The target is the Fe/B12 periplasmic-binding domain-containing protein of Rubrobacter taiwanensis.

Target sequence: MGRLEEAEVLISDYEERVVRLREDLPQSPEETGVAVLQVSSEYVANYSGADSFAGAIVDEIGFAPAQNIPDYEISLELIPDIDADHIFVHAAVSEEEDADEVLDTLLSEPLWQRNPAVREDRAYVVGEHWYGFGLVAANAVLDDLEKYLFEERS

Starting binder sequence: SELEEIREDLKEMKDDPELRKQLNAFAPKNIIRRIKKNADKVSEETTDEALDLLFEIDEKGLESQ

Backbone model:
Amino acid sequence: MGRLEEAEVLISDYEERVVRLREDLPQSPEETGVAVLQVSSEYVANYSGADSFAGAIVDEIGFAPAQNIPDYEISLELIPDIDADHIFVHAAVSEEEDADEVLDTLLSEPLWQRNPAVREDRAYVVGEHWYGFGLVAANAVLDDLEKYLFEERS
Amino acid sequence: SELEEIREDLKEMKDDPELRKQLNAFAPKNIIRRIKKNADKVSEETTDEALDLLFEIDEKGLESQ
Repeated sequence: MGRLEEAEVLISDYEERVVRLREDLPQSPEETGVAVLQVSSEYVANYSGADSFAGAIVDEIGFAPAQNIPDYEISLELIPDIDADHIFVHAAVSEEEDADEVLDTLLSEPLWQRNPAVREDRAYVVGEHWYGFGLVAANAVLDDLEKYLFEERS
Repeated sequence: SELEEIREDLKEMKDDPELRKQLNAFAPKNIIRRIKKNADKVSEETTDEALDLLFEIDEKGLESQ
């Protein structure tokens, strides 16, 4: 019966969480670049922009999107040029594919190893909830951001 | 009505993973706001059904790895 009231509580909790994360950012949040990458057996795609699910969350917190690459599908030779301080990578796979295998293929690419953030251990493998839907997935994205960017870098 | 359109879209998304991913372009709270905006135009039961579908899809998104 009170599903709308429950939904409003969930939105409020999420919004408060975003505010707290934004308040905890170092002084110039737009000076910290965050890339959001999707990998499949056939492509690497840039979902760092605010018109994408995870990109919008990253933008709400105050981070800058990745630079020097186009939106969506990118060629592998552009990977070293991705301009971001942190990279979050998730796999998008069909039922017949193994996400770990797809990720391992990318992470083993020589071009991947040439990216400055990768070389500095600032590239993180995350789950498919980064290409998700709804508040459950959005809160899971915030969990990963806290884990990799806030808890270890106090 | 707009709420009935949202409910039909959610039903289609329930069984179509690619269509679910297209909703990523709408921040998670936008669909709930649209449902709330139209809640006075329909029964509470219709509103609750739409929200139940939304949360069901939301939960399935995390389980569909």

All structures and binding outcomes described here come from computation, and none has been measured.

The first variant introduces Lys29→Gln, Asp48→Thr and Asp58→Asn into the starting binder, which has no reliably modelled position on the target and hence no assignable contacts. The predicted effect is a looser hold. The variant cannot be placed with confidence either, so the cause is unknown and the starting binder remains the current lead.

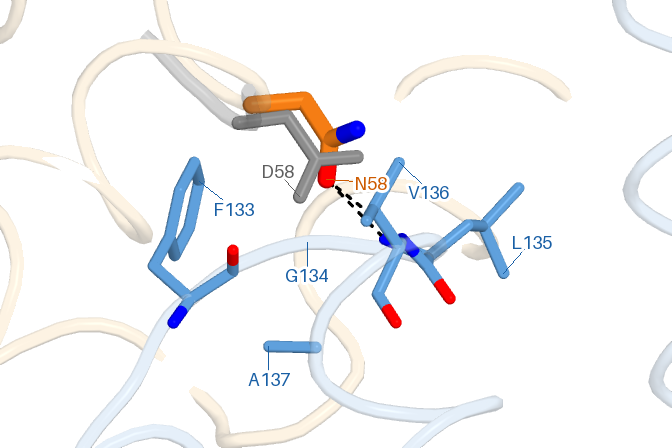
Asp58→Asn near target residues Phe133 to Ala137, with the old side chain in gray, the new one in orange and the target in blue. These views use one predicted model apiece and draw its polar contacts as dashes; the text counts only contacts that most of the models share.

Leu23→Phe, Leu51→Val and Phe55→Leu likewise alter residues with no assignable contacts. The outcome is a large predicted gain in binding, and this variant becomes the current lead. Phe23 rests against target Phe133 and Gly134, Val51 meets target Arg3 and Leu4, and Leu55 grazes target Arg3, Ala7 and Leu10. Smaller side chains may let the binder's fourth helix settle against the target's first, although no mutation can be credited separately.

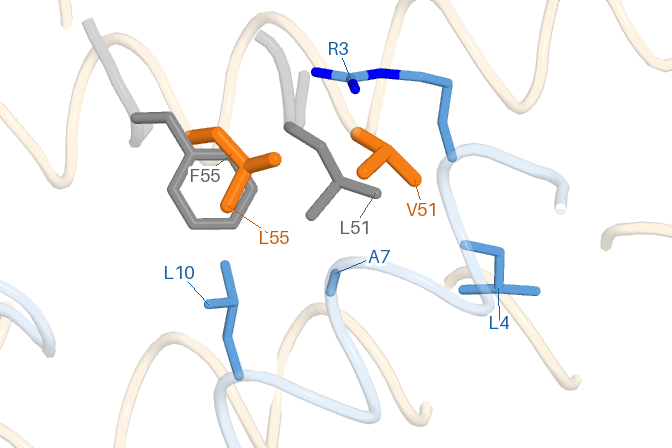
Leu51→Val and Phe55→Leu with target Arg3, Leu4, Ala7 and Leu10.

Binder Ile32 lies against target Leu4, Ala7 and Ile11. Following Ile32→Tyr, the target is expected to be bound far worse than by the current lead. Tyr32 trades Leu4 for target Leu135, and binder Phe23 loses both its partners. The ring is probably too bulky for this hydrophobic patch and displaces the binder.

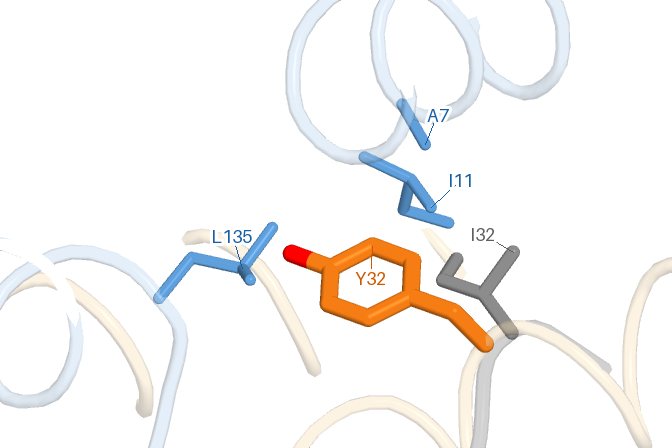
Ile32→Tyr with target Ala7, Ile11 and Leu135, the old binder superimposed on the new pose.

Ala25→Gly and Glu59→Asp alter residues that only brush the target, while Gln65→Phe removes a hydrogen bond to the target's Gly132 backbone and a contact with its Phe133. The set amounts to a large downgrade in predicted binding. Phe65 merely skims target Glu128, and binder Gly61 loses its backbone hydrogen bond to Phe133. Glycine may also destabilize the binder's third helix.

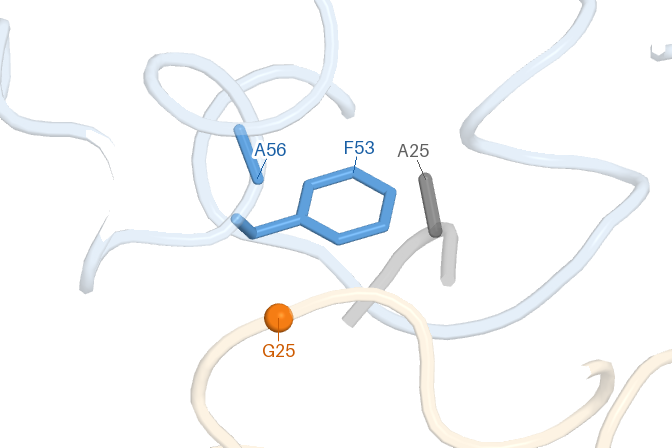
Ala25→Gly with target Phe53 and Ala56, the old binder superimposed on the new pose.

Arg20→Phe, Lys29→Met and Ile35→Val replace, respectively, a contact with target Phe133, a salt bridge to target Glu15 and a marginal contact with target Leu4. The modelled hold is much looser. Met29 touches target Ile11 and Leu135 but has no charge to pair with Glu15, and binder Phe23 leaves Phe133 and Gly134. Either loss could contribute.

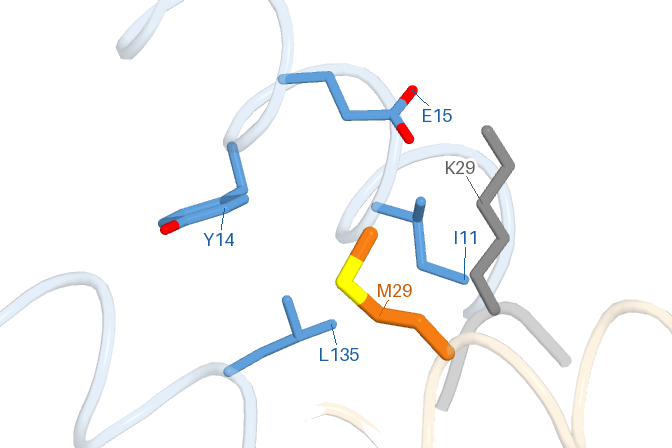
Lys29→Met with target Ile11, Tyr14, Glu15 and Leu135.

Ser64→Pro alters a binder loop residue that touches target Glu128. The outcome is no real change in predicted binding, and the lead is retained. Pro64 makes only faint contact with Glu128, and the Gly61 hydrogen bond disappears, suggesting that this bond is dispensable.

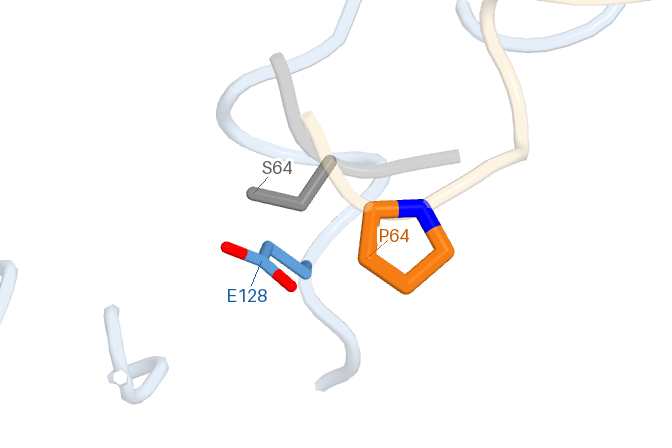
Ser64→Pro beside target Glu128.

Binder Ile57 just reaches target Phe133. Following Ile57→Val, the target is predicted to be bound about as well as by the current lead, which stays in place. Val57 sits more closely against Phe133, and either branched side chain seems adequate here.

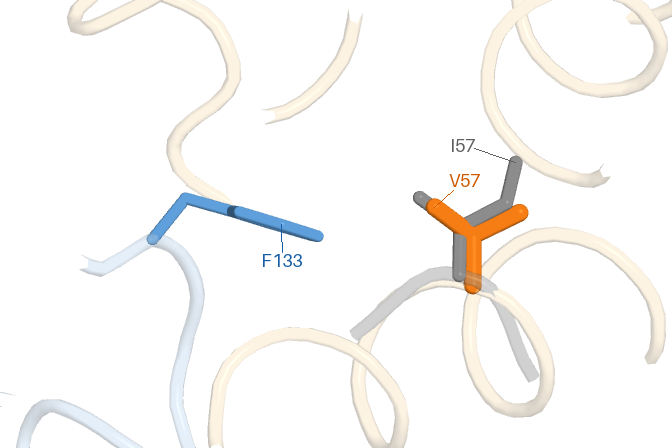
Ile57→Val beside target Phe133.

Asp48→Trp replaces a binder residue in contact with target Arg3. It represents a severe downgrade in computed binding. The variant has no dependable pose, plausibly because a bulky indole crowds a site where a small acid complements the arginine.

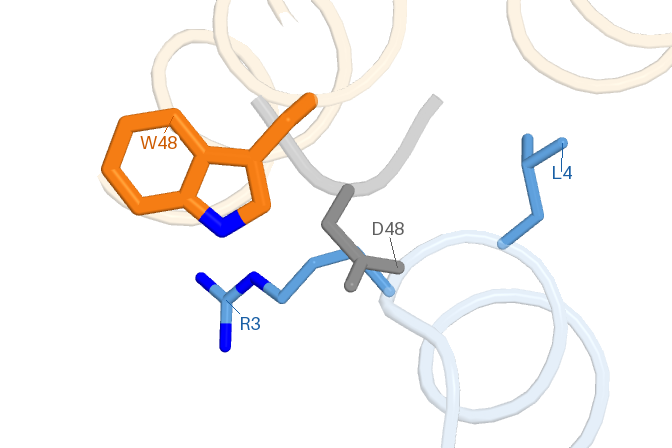
Asp48→Trp near target Arg3 and Leu4.

The next variant combines Phe26→Trp, Leu62→Phe and Gln65→Met. In the lead, Phe26 touches target Glu60, Leu62 touches target His129, Val136 and Ala137, and Gln65 bonds to the target backbone. The predicted hold is looser. Trp26 adds target Tyr14 and Glu15, but Phe62 shifts to target Val136 and Ala140, and Met65 lacks the hydrogen bond. The larger rings may disturb the fit.

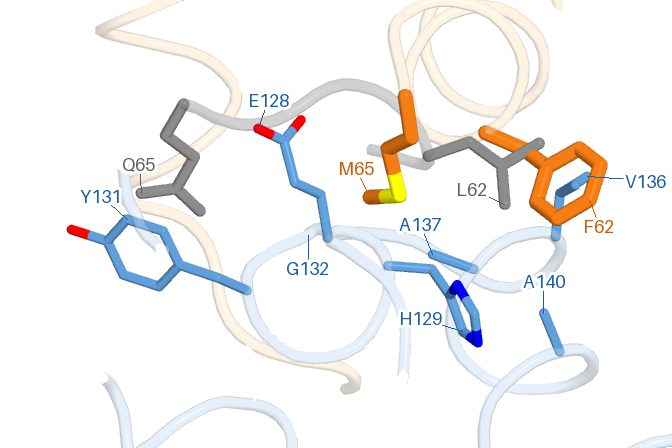
Leu62→Phe and Gln65→Met with target Glu128, His129, Gly132, Val136 and Ala140.

Asp58→Met replaces a binder residue that hydrogen-bonds to the backbone of target Leu135 and Val136. The outcome is a large loss of predicted binding, and the binder can no longer be placed reliably. Those target residues begin a helix, so the aspartate probably caps its exposed amide groups, which methionine cannot do.

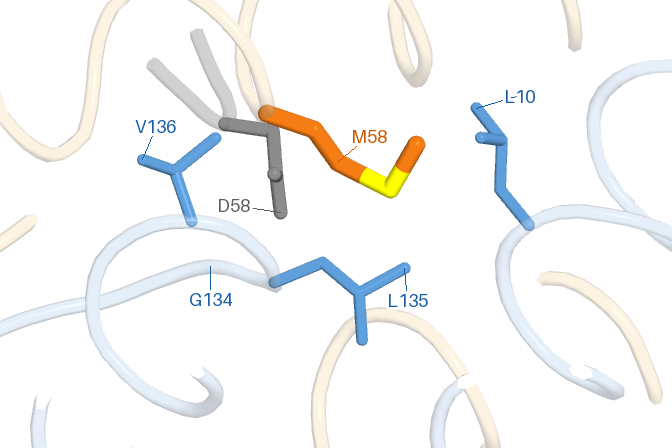
Asp58→Met near target Leu10, Gly134, Leu135 and Val136.

Phe23→Gln and Ile57→Met alter two neighbors of target Phe133, and Leu62→Ala shortens the side chain against target His129, Val136 and Ala137. Following these mutations, the target is expected to be bound worse than by the current lead. Gln23 and Met57 both touch Phe133, but position 23 loses target Gly134 and position 62 loses His129. Reduced hydrophobic burial is one possible cause.

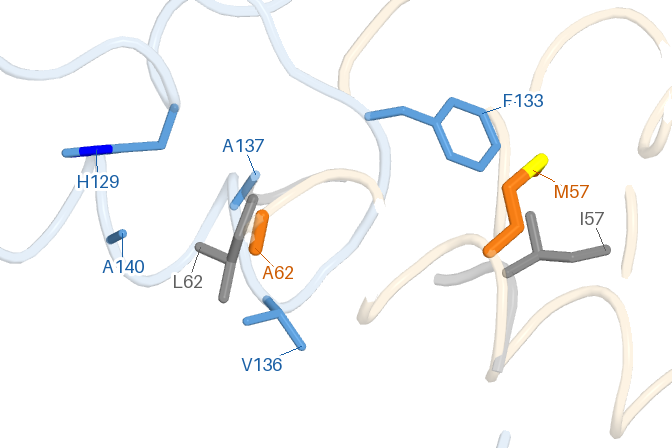
Leu62→Ala and Ile57→Met with target His129, Phe133, Val136 and Ala137.

Asn24→Tyr, Ile32→Trp and Gln65→Trp put aromatic rings where the lead approaches target Phe53, the Leu4/Ala7/Ile11 patch and Gly132, respectively. Together they are a major downgrade to predicted binding. No trustworthy pose emerges, and the result with Tyr32 makes crowding by Trp32 a likely contributor.

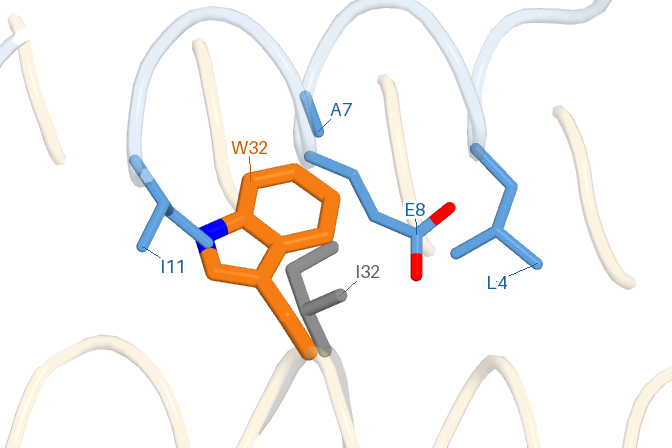
Ile32→Trp with target Leu4, Ala7, Glu8 and Ile11, the variant superimposed on the earlier design's pose.

Lys21→Arg and Glu63→Ser alter residues without stable target contacts, and Pro28→Phe replaces one that touches target Gly134. The modelled hold is much tighter, and all three mutations enter the current lead. Phe28 lies against target Ile11 and Leu135, Arg21 grazes target Tyr131, and Ser63 has no consistent partner. Burial of the new ring between two aliphatic side chains is the likeliest explanation, though it is not tested alone.

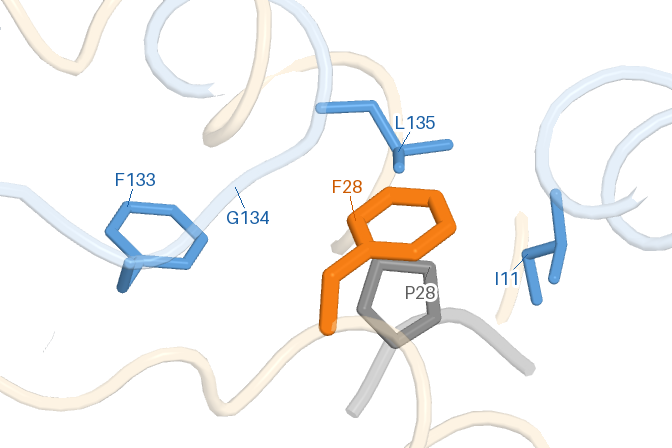
Pro28→Phe with target Ile11, Phe133, Gly134 and Leu135.

Phe23→Leu, Ile32→Tyr and Asp40→Gly affect a contact with target Phe133, the contact with the target's Leu4/Ala7/Ile11 patch and a noncontacting helical position. The outcome is a large predicted loss of binding. Leu23 keeps Phe133 and Tyr32 even hydrogen-bonds to target Glu8, but binder Lys29 and Lys36 lose target Ile11 and Glu8, respectively. A ring at position 32 again seems to displace its neighbors.

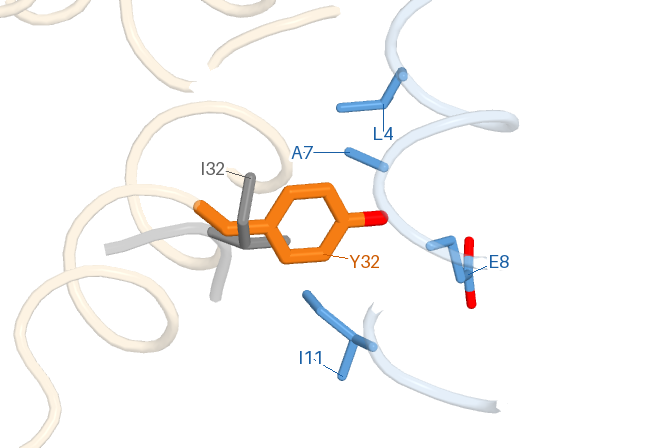
Ile32→Tyr with target Leu4, Ala7, Glu8 and Ile11.

In the lead, Phe23 touches target Phe133, Ala25 has no steady partner and Thr47 touches target Leu4. Following Phe23→Tyr, Ala25→Phe and Thr47→Ser, the target is predicted to be bound far less well. Phe25 reaches target Tyr14, Phe53, Leu135 and Ala138, but Tyr23 and Ser47 retain only slight contacts, and binder Ile32 and Lys36 leave Leu4. The added ring may wedge the surfaces apart.

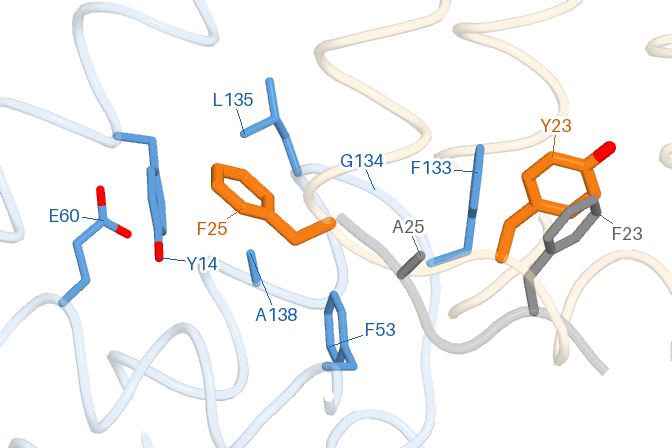
Ala25→Phe and Phe23→Tyr with target Tyr14, Phe53, Phe133, Leu135 and Ala138, the old binder superimposed on the new pose.

Phe26→Leu, Thr47→Glu and Leu62→Ala alter a residue now without steady contacts, one against target Leu4 and one against target His129 and Ala137. The set is neutral for computed binding and is not carried forward. Glu47 keeps Leu4 and Ala62 keeps Ala137. New contacts, including binder Ile35 with Leu4, may offset interactions lost at target Arg3.

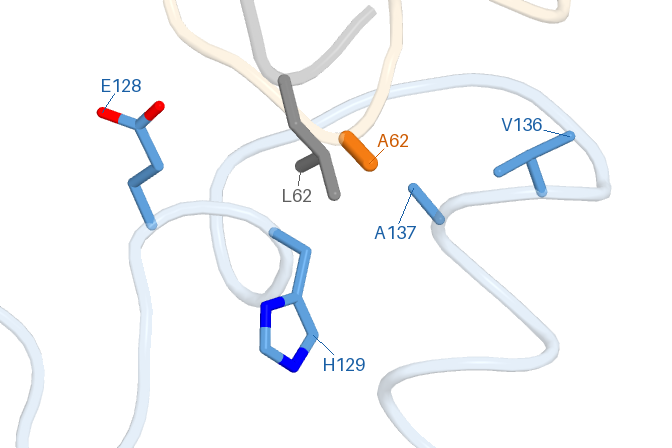
Leu62→Ala with target Glu128, His129, Val136 and Ala137.

Asn24→His replaces a contact with target Phe53, while Ala25→Lys and Ala27→Ser alter residues with no regular partner. The predicted hold is looser. His24 turns toward target Ser52 and Tyr131, Lys25 meets target Asp51, and Ser27 skims target Phe133. These largely polar contacts may not repay the departure from Phe53.

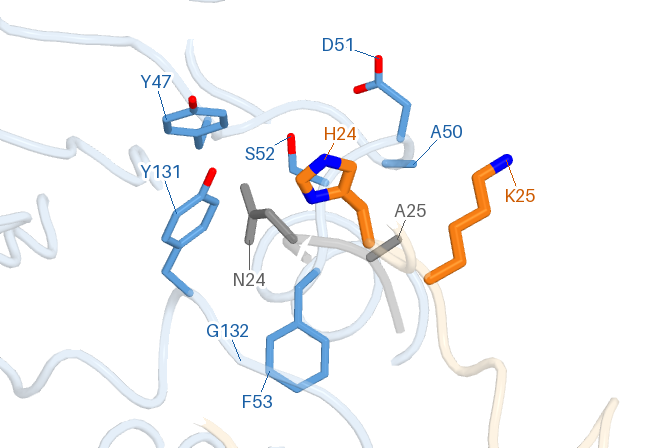
Asn24→His and Ala25→Lys with target Asp51, Ser52, Phe53 and Tyr131.

Ala25→Arg and Ser64→Thr alter residues lacking persistent contacts, and Phe28→Leu shrinks the side chain against target Ile11 and Leu135. The outcome is a large loss of modelled binding. Arg25 forms salt bridges to target Glu15 and Glu60, Thr64 hydrogen-bonds to target Glu128, and Leu28 keeps both partners. The contacts do not explain the result, although leucine offers less surface to bury.

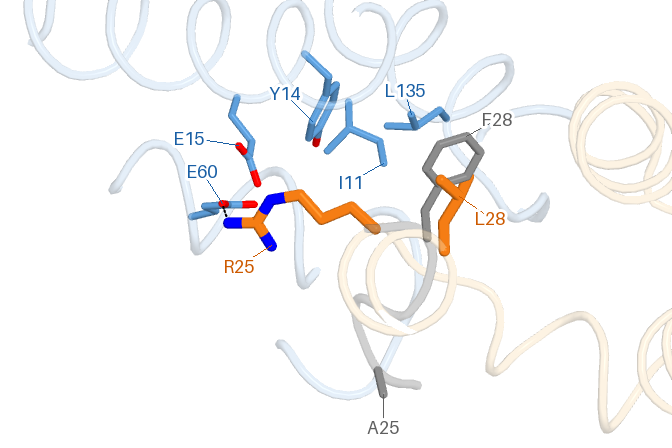
Ala25→Arg and Phe28→Leu with target Ile11, Tyr14, Glu15, Glu60 and Leu135, the old binder superimposed on the new pose.

Binder Ser64 has no steady target contact in the current lead. Following Ser64→Pro, the target is expected to be bound better, and this variant becomes the lead. Pro64 nestles against target Glu128, Gly132 and Phe133, while binder Leu62 loses target Ala137. Because the same mutation is neutral in the earlier lead, its benefit probably depends on the intervening mutations, perhaps the adjacent Ser63.

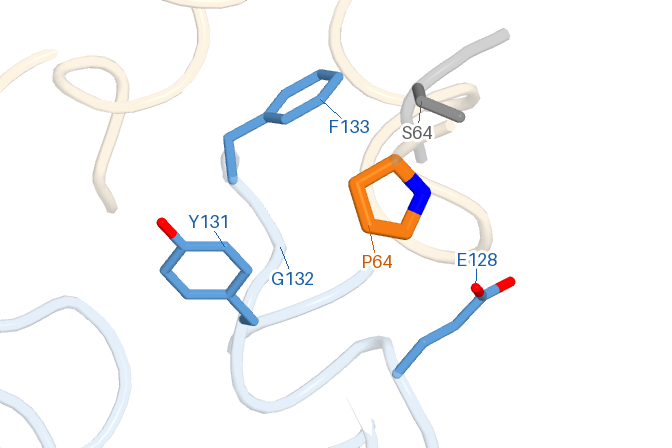
Ser64→Pro with target Glu128, Tyr131, Gly132 and Phe133, the old binder superimposed on the new pose.

This variant is the best overall, with a confidently modelled interface and far better predicted binding than the start. It carries Lys21→Arg, Leu23→Phe, Pro28→Phe, Leu51→Val, Phe55→Leu, Glu63→Ser and Ser64→Pro.

Final binder sequence: SELEEIREDLKEMKDDPELRRQFNAFAFKNIIRRIKKNADKVSEETTDEAVDLLLEIDEKGLSPQ

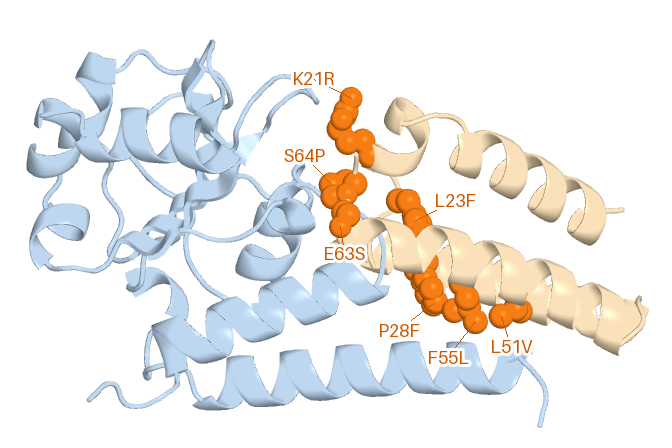
The final complex, with the target in pale blue, the binder in pale orange and side chains that differ from the start as orange spheres.

The predictions favor close hydrophobic coverage of two adjoining target regions. Along the target's first helix, this means compact aliphatic residues, binder Ile32 and Val51, against Leu4 and its neighbors, with binder Phe28 bridging Ile11 and Leu135. At the target's Gly132 to Gly134 loop, it means binder Phe23 against Phe133, joined by Pro64 once the other mutations are present.

The favored polar contacts are binder Asp58 against the backbone of target Leu135 and Val136, binder Asp48 and Asp52 beside target Arg3, and binder Lys29 and Lys36 opposite target Glu15 and Glu8. The predictions argue against aromatic rings at binder position 32, tryptophan at 48 and methionine at 58. Alanine appears safest at 25, although every replacement there comes with other mutations. Added salt bridges or hydrogen bonds do not by themselves ensure better predicted binding.